Changing a nanobody against a hemerythrin family protein

The target was a hemerythrin family protein from Solidesulfovibrio.

Target sequence: MGRIEWTPALSIGLENIDEEHKKLIAICNKLAHNIKGPSNSQVITEEFKDLRAYTVYHFSNEEKYQKTIHYPEANAHAQEHARLRKSVKDFQQSLYKEGYIPQQTVINFLKDWLINHVLREDMKIGQFARSKMTTGTSQELRSQPKENVDPSIVS

Starting nanobody, numbered sequentially like the target: QVQLVESGGGSVQPGGSLRLSCVVSGYTISKSRMGWFRQVPGKGLEWVSGILPSISIGYYADSVKGRFTISQDNAKNTVYLQMNSLKPEDTAMYYCAARGPRGGYPGGYDYWGKGTQVTVSS

Backbone model:
Amino acid sequence: MGRIEWTPALSIGLENIDEEHKKLIAICNKLAHNIKGPSNSQVITEEFKDLRAYTVYHFSNEEKYQKTIHYPEANAHAQEHARLRKSVKDFQQSLYKEGYIPQQTVINFLKDWLINHVLREDMKIGQFARSKMTTGTSQELRSQPKENVDPSIVS
Amino acid sequence: QVQLVESGGGSVQPGGSLRLSCVVSGYTISKSRMGWFRQVPGKGLEWVSGILPSISIGYYADSVKGRFTISQDNAKNTVYLQMNSLKPEDTAMYYCAARGPRGGYPGGYDYWGKGTQVTVSS
Repeated sequence: MGRIEWTPALSIGLENIDEEHKKLIAICNKLAHNIKGPSNSQVITEEFKDLRAYTVYHFSNEEKYQKTIHYPEANAHAQEHARLRKSVKDFQQSLYKEGYIPQQTVINFLKDWLINHVLREDMKIGQFARSKMTTGTSQELRSQPKENVDPSIVS
Repeated sequence: QVQLVESGGGSVQPGGSLRLSCVVSGYTISKSRMGWFRQVPGKGLEWVSGILPSISIGYYADSVKGRFTISQDNAKNTVYLQMNSLKPEDTAMYYCAARGPRGGYPGGYDYWGKGTQVTVSS
């Protein structure tokens, strides 16, 4: 049975972001388990609601971190995040037309969606952050602006 | 009629801990996103934490990450905020909040408690 597993190879070297990736893996695995089998529109809606909310929260945190360290590819990374949010929404919409949902189909999509982003894009953030530590304003990385709204809620 | 009632606030020394509770009536917490906010007099409202209702996973403002833990008990219809390693800057009125069944207005929470005071004296 397919499952997305955390391994040390997925670490980007940033503890707070790595912990959020672990939470996303847990959410993805639970979602795939809960929606497998005969299609149910209410179940699909409820399970994707939380995945998409955590995704918005997580991407917001990554983008704030990129701003803090002056990551040069921050705009391109934000565009990739927008593509990923649309991709998961489109996948959710495709499931409403299915009569039966194999768990492996959901796992394959979510693994590709999450792991490719981590290995291709988020690793670059970690690499840049490590290079900045040798030239160093790493203390600024711990100070974050206050937020007046729940960052998981899109406008 | 939805009511949210916070309790567990008080005074504590820096480094101390408090556990806030929010008892909800007229509303089932497993059906909506719950959150905690705080406000220092004369300052704007600050989001502190939320919890995803279907999987009970918490998420946090950077200022409290690693120190605060949100949780819920669906049988008691109660949300908790465990606050550890408290600092003077955590001093505020703390409010429990809920989105409505359809999520309320974009960007917001529909139902609010009256708050409980947390004071961390140096």

Every structure and binding effect described here was inferred by computation, not observed in an experiment.

Variant 1. We begin with Y109N in the binder's CDR3, where Tyr109 hydrogen-bonded to target Asp150 and lay against it and Ile153. Per the model, Y109N probably lowered affinity sharply. No reliable pose emerged, but asparagine may have been too short to replace either the bond or the ring's packing.

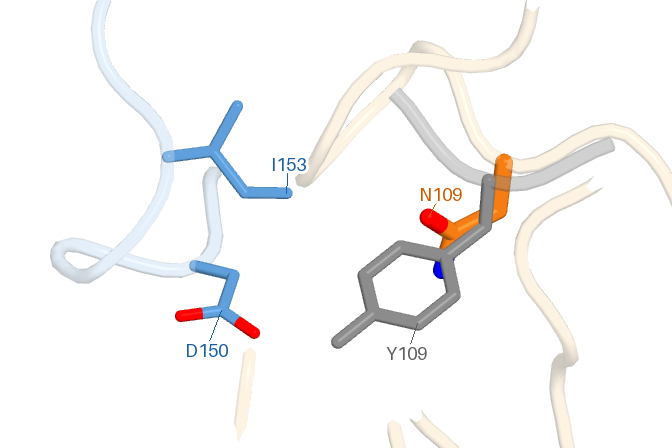
Y109N beside target Asp150 and Ile153, with the old side chain gray, the new one orange and target residues blue. In every panel, a dashed line is a polar contact in that particular model; the discussion ignores those that don't recur across predictions.

Variant 2. G58A added a methyl group to a CDR2 glycine that only grazed target Lys23 and Tyr54. Relative to the starting design, it seemed to strongly disfavor the predicted complex. Such faint contacts do not explain this; perhaps the backbone needed glycine's flexibility.

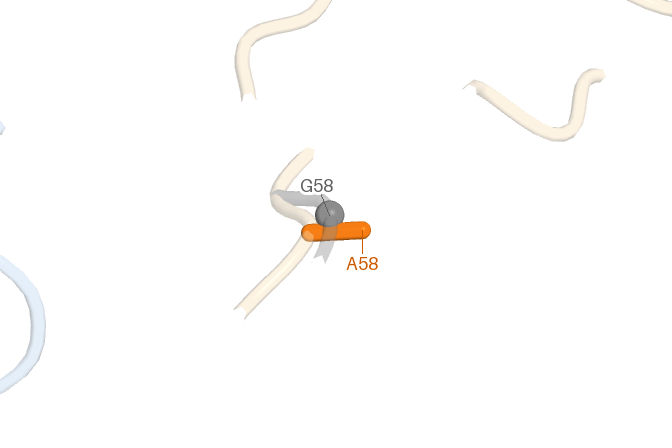
A close view of G58A in the binder.

Variant 3. S54K replaced a CDR2 serine that hydrogen-bonded to target Asp50 through both side chain and backbone. For this variant, modelled binding probably deteriorated. Lysine kept the backbone bond and rested against target Glu46 and Asp50. Binder Ile55 gained a backbone bond to target Asp50, while binder Ile57 lost its packing on target Tyr54. Placing a positive charge near these acids produced no salt bridge, and apparently did not repay the lost hydroxyl bond and packing.

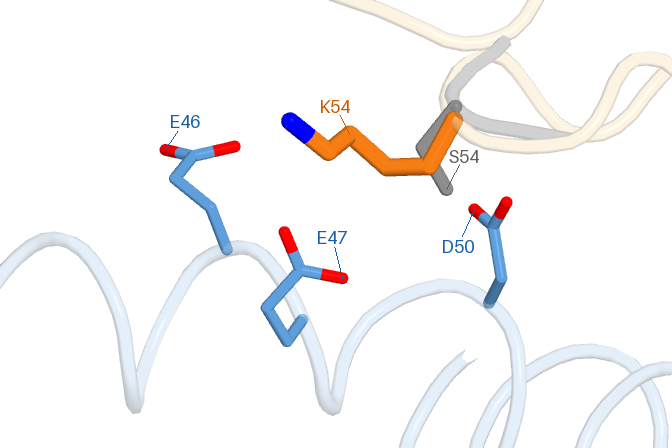
S54K with target Glu46, Glu47 and Asp50.

Variant 4. R99K exchanged a CDR3 arginine that leaned on target Ile153. Honestly, this mutant looked like a big step backward in the prediction. Its placement was uncertain, but since the charge was preserved, arginine's reach or flat end may have mattered.

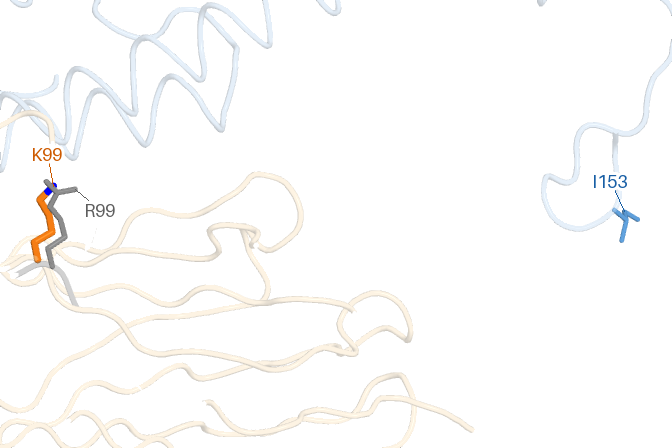
R99K next to target Ile153.

Variant 5. P53D altered a CDR2 proline that just brushed target Asp50. The binder bearing it was predicted to stick far worse than the starting design, and had no dependable pose. Repulsion between the aspartates, or a loop loosened without proline, could be responsible.

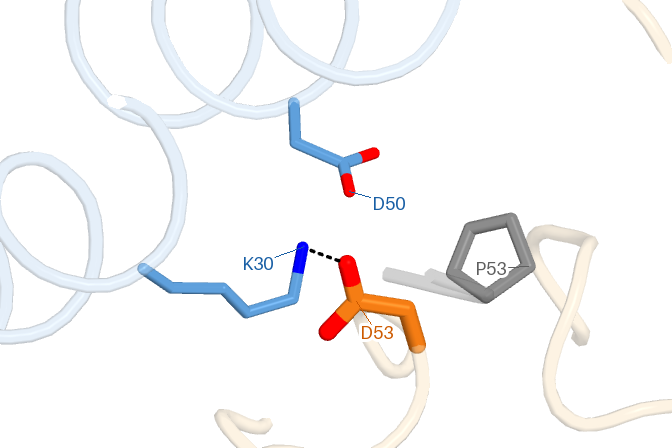
P53D with target Lys30 and Asp50.

Variant 6. L52Y enlarged a CDR2 leucine seated against target Asp50 and Tyr54. According to the model, affinity probably fell steeply. The new contacts could not be established, though the ring may have been too bulky for this spot.

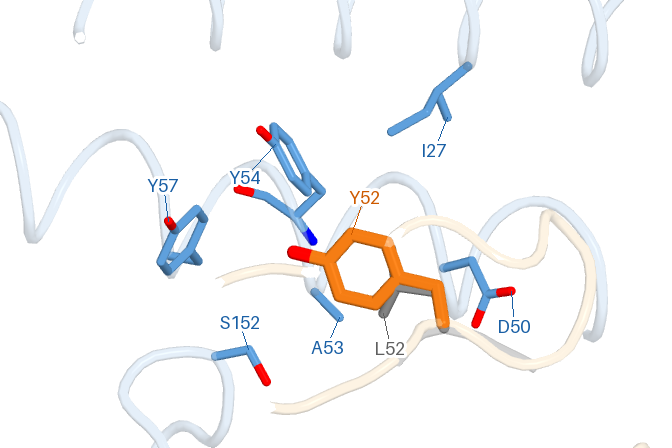
L52Y among target residues including Asp50, Ala53 and Tyr54.

Variant 7. Y59T changed a CDR2 tyrosine that packed against target Tyr57, Asp150 and Ser152, hydrogen-bonding to Asp150 and Ser152. Compared with the starting design, it seemed to make complex formation much less favorable in the model. No convincing pose resulted; threonine's hydroxyl presumably could not reach the same partners.

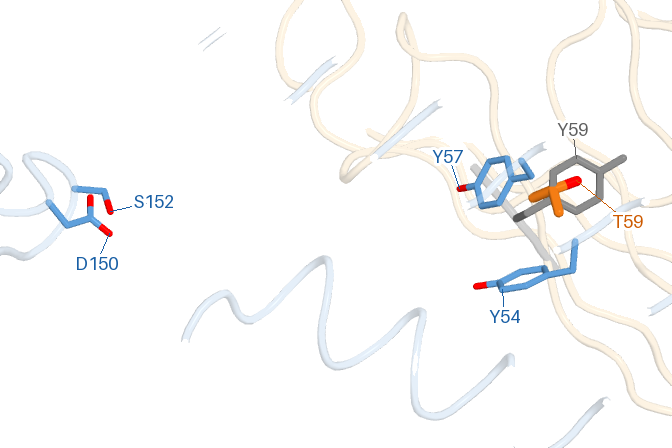
Y59T with target Tyr54, Tyr57, Asp150 and Ser152.

Variant 8. R33P put proline in CDR1, where arginine hydrogen-bonded to target Ser152. For this variant, computed binding probably deteriorated badly, leaving the pose unresolved. Proline cannot donate that bond and might also have distorted the backbone.

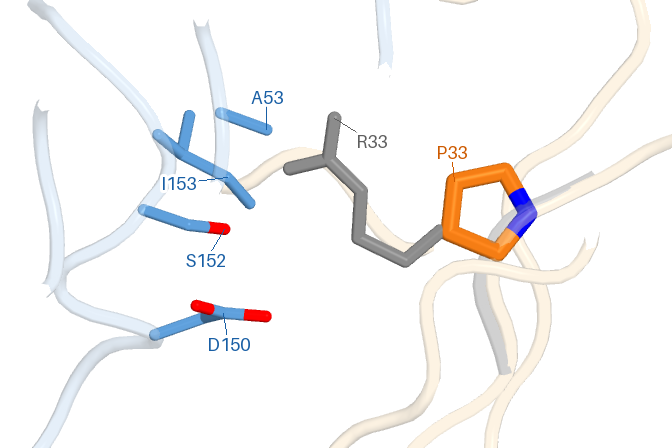
R33P near target Ala53, Asp150, Ser152 and Ile153.

Variant 9. Y59F removed only the hydroxyl through which binder Tyr59 bonded to target Asp150 and Ser152. Frankly, the prediction looked like a major setback. There was no trustworthy pose even with the ring retained, which suggests that the hydroxyl itself was important.

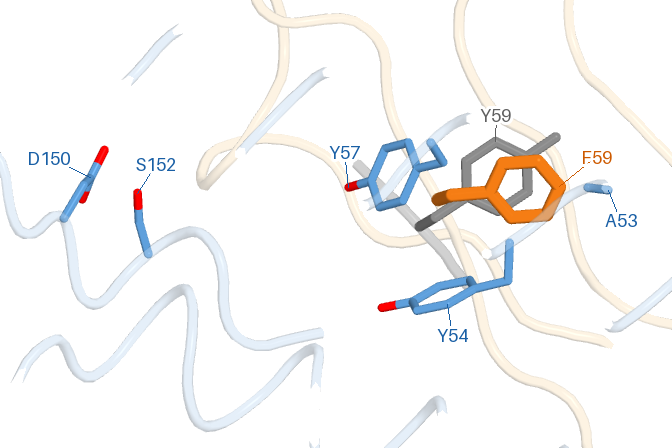
Y59F among target residues including Tyr57, Asp150 and Ser152.

Variant 10. Y59G removed that whole side chain, including the ring that met target Tyr57. This binder was expected to hold on far more weakly than the starting design. It could not be placed with confidence, consistent with losing both packing and hydrogen bonds.

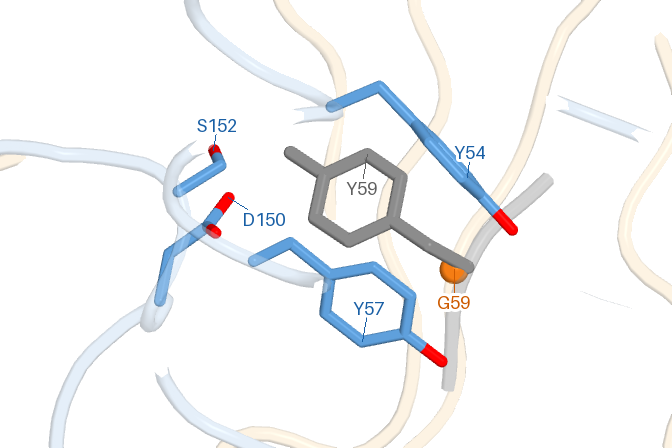
Y59G with target Tyr54, Tyr57, Asp150 and Ser152.

Variant 11. I57F swapped a CDR2 isoleucine nestled against target Lys23, Ile27 and Tyr54. Per the model, I57F probably cut affinity greatly. No clear arrangement emerged, but both side chains are hydrophobic, so size or shape was the likelier problem.

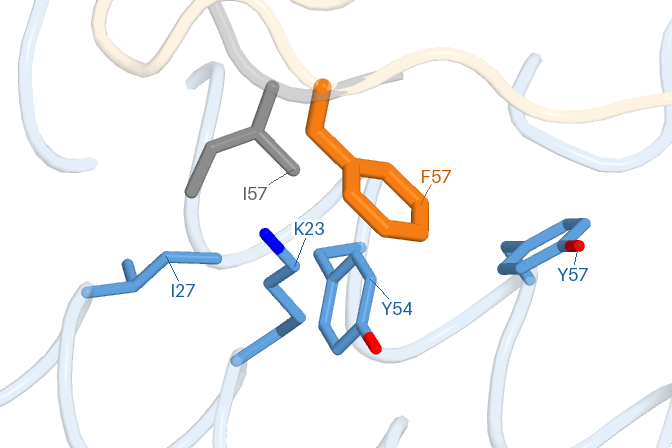
I57F with target Lys23, Ile27, Tyr54 and Tyr57.

Variant 12. G107S replaced a CDR3 glycine that lightly touched target Val149 and Ile153. Relative to the starting design, it seemed to favor the predicted complex, and it was carried forward in the best design so far. Serine merely skimmed target Ile153, while binder Ile55 gained packing against target Asp50. The local contacts do not explain the gain, though serine may have steadied the loop.

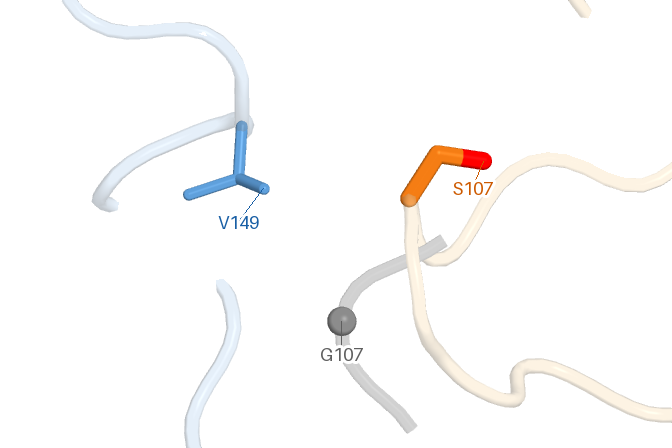
G107S beside target Val149.

Variant 13. With G107S in place, L52E introduced an acid where the binder's leucine met target Asp50 and Tyr54. Predicted binding probably worsened greatly. Without a credible pose we can only infer why: glutamate gave up hydrophobic surface and brought negative charge toward target Asp50.

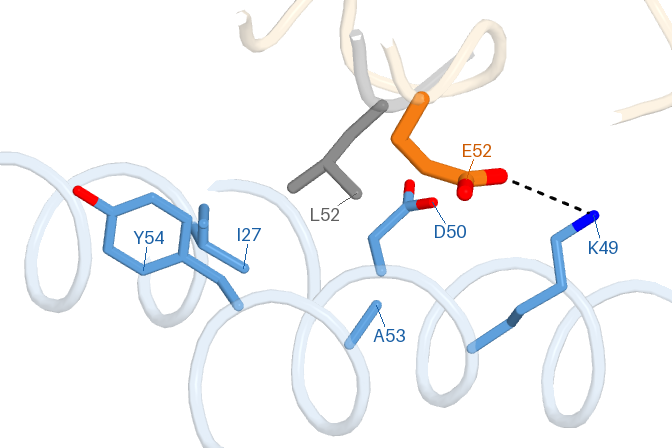
L52E among target residues including Lys49, Asp50 and Tyr54.

Variant 14. Y109F kept the CDR3 ring that lay against target Asp150 and Ile153, but dropped the hydroxyl bonded to Asp150. Honestly, the modelled mutant looked like a long step back from the best design so far. Its contacts were uncertain, but together with Y109N it pointed to a need for a hydrogen-bonding group held at tyrosine's length.

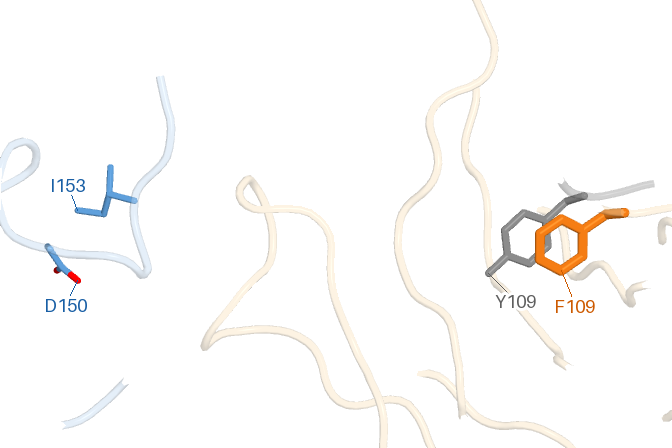
Y109F with target Asp150 and Ile153.

Variant 15. L52F put a nonpolar ring in place of the binder's leucine beside target Asp50 and Tyr54. The binder bearing it was computed to stick much worse than the best design so far, with no settled pose. As tyrosine and glutamate had also fared poorly, this site seemed to prefer a moderately sized aliphatic side chain.

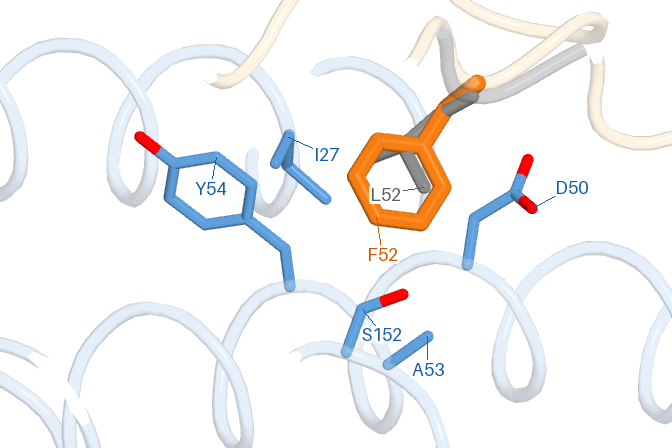
L52F among target residues including Asp50, Ala53 and Tyr54.

Variant 16. I55M replaced a CDR2 isoleucine that rested on target Ile27, Lys30 and Asp50. Per the model, I55M probably boosted affinity greatly, and the change was kept. Methionine retained those contacts, reached target Leu31 and Glu47, and made backbone hydrogen bonds with Lys30 and Asp50. Binder Leu52 gained packing on target Ala53, and binder Ser54 traded its side-chain bond to target Asp50 for one to the backbone of target Glu46. The longer, unbranched side chain plausibly fitted further between the target's helices and let CDR2 settle.

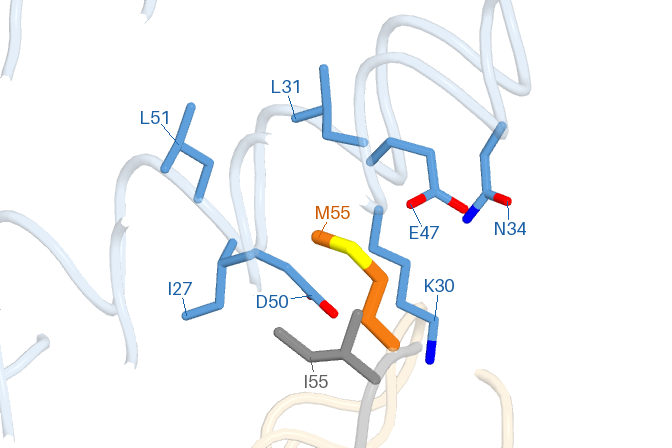
I55M among target residues including Ile27, Lys30, Leu31, Glu47 and Asp50.

The best design overall was G107S/I55M, predicted to bind far better than the start, with a confidently modelled interface.

Final sequence: QVQLVESGGGSVQPGGSLRLSCVVSGYTISKSRMGWFRQVPGKGLEWVSGILPSMSIGYYADSVKGRFTISQDNAKNTVYLQMNSLKPEDTAMYYCAARGPRGGYPSGYDYWGKGTQVTVSS

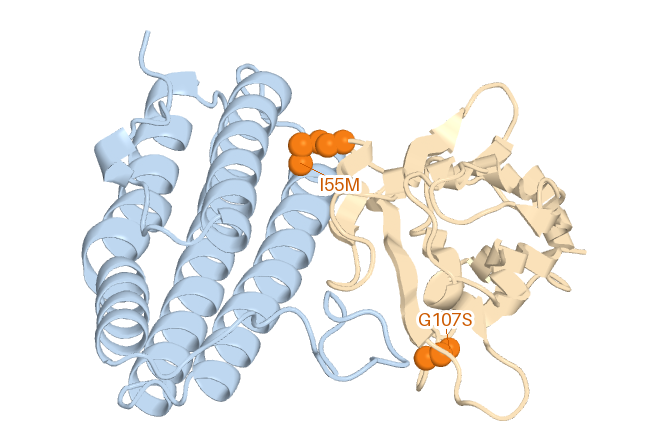
The whole final complex, with the target pale blue, the binder pale orange and the G107S/I55M side chains as orange spheres.

So what does this target want from a binder? Against its helices, the predictions favored aliphatic side chains in CDR2: Leu52, Ile57 and the longer, flexible Met55. Against the target's loop around Asp150 to Ile153, they favored binder Tyr59 and Tyr109 with hydroxyls intact, supported by Arg33 and Arg99. They also preferred keeping binder Pro53, Ser54 and Gly58, and having serine at 107.

The framework contributed to the modelled interface too, although it was never varied. Binder Trp47 lay against target Tyr57 and Val149 to Pro151, and binder Asp62 and Lys65 formed salt bridges with target Lys64 and Glu20, respectively.

In the binder, the predictions argued against aromatic rings at 52 or 57, acids at 52 or 53, lysine at 54 and proline at 33. Even seemingly mild swaps, tyrosine to phenylalanine at 59 or 109 and arginine to lysine at 99, carried a large predicted cost.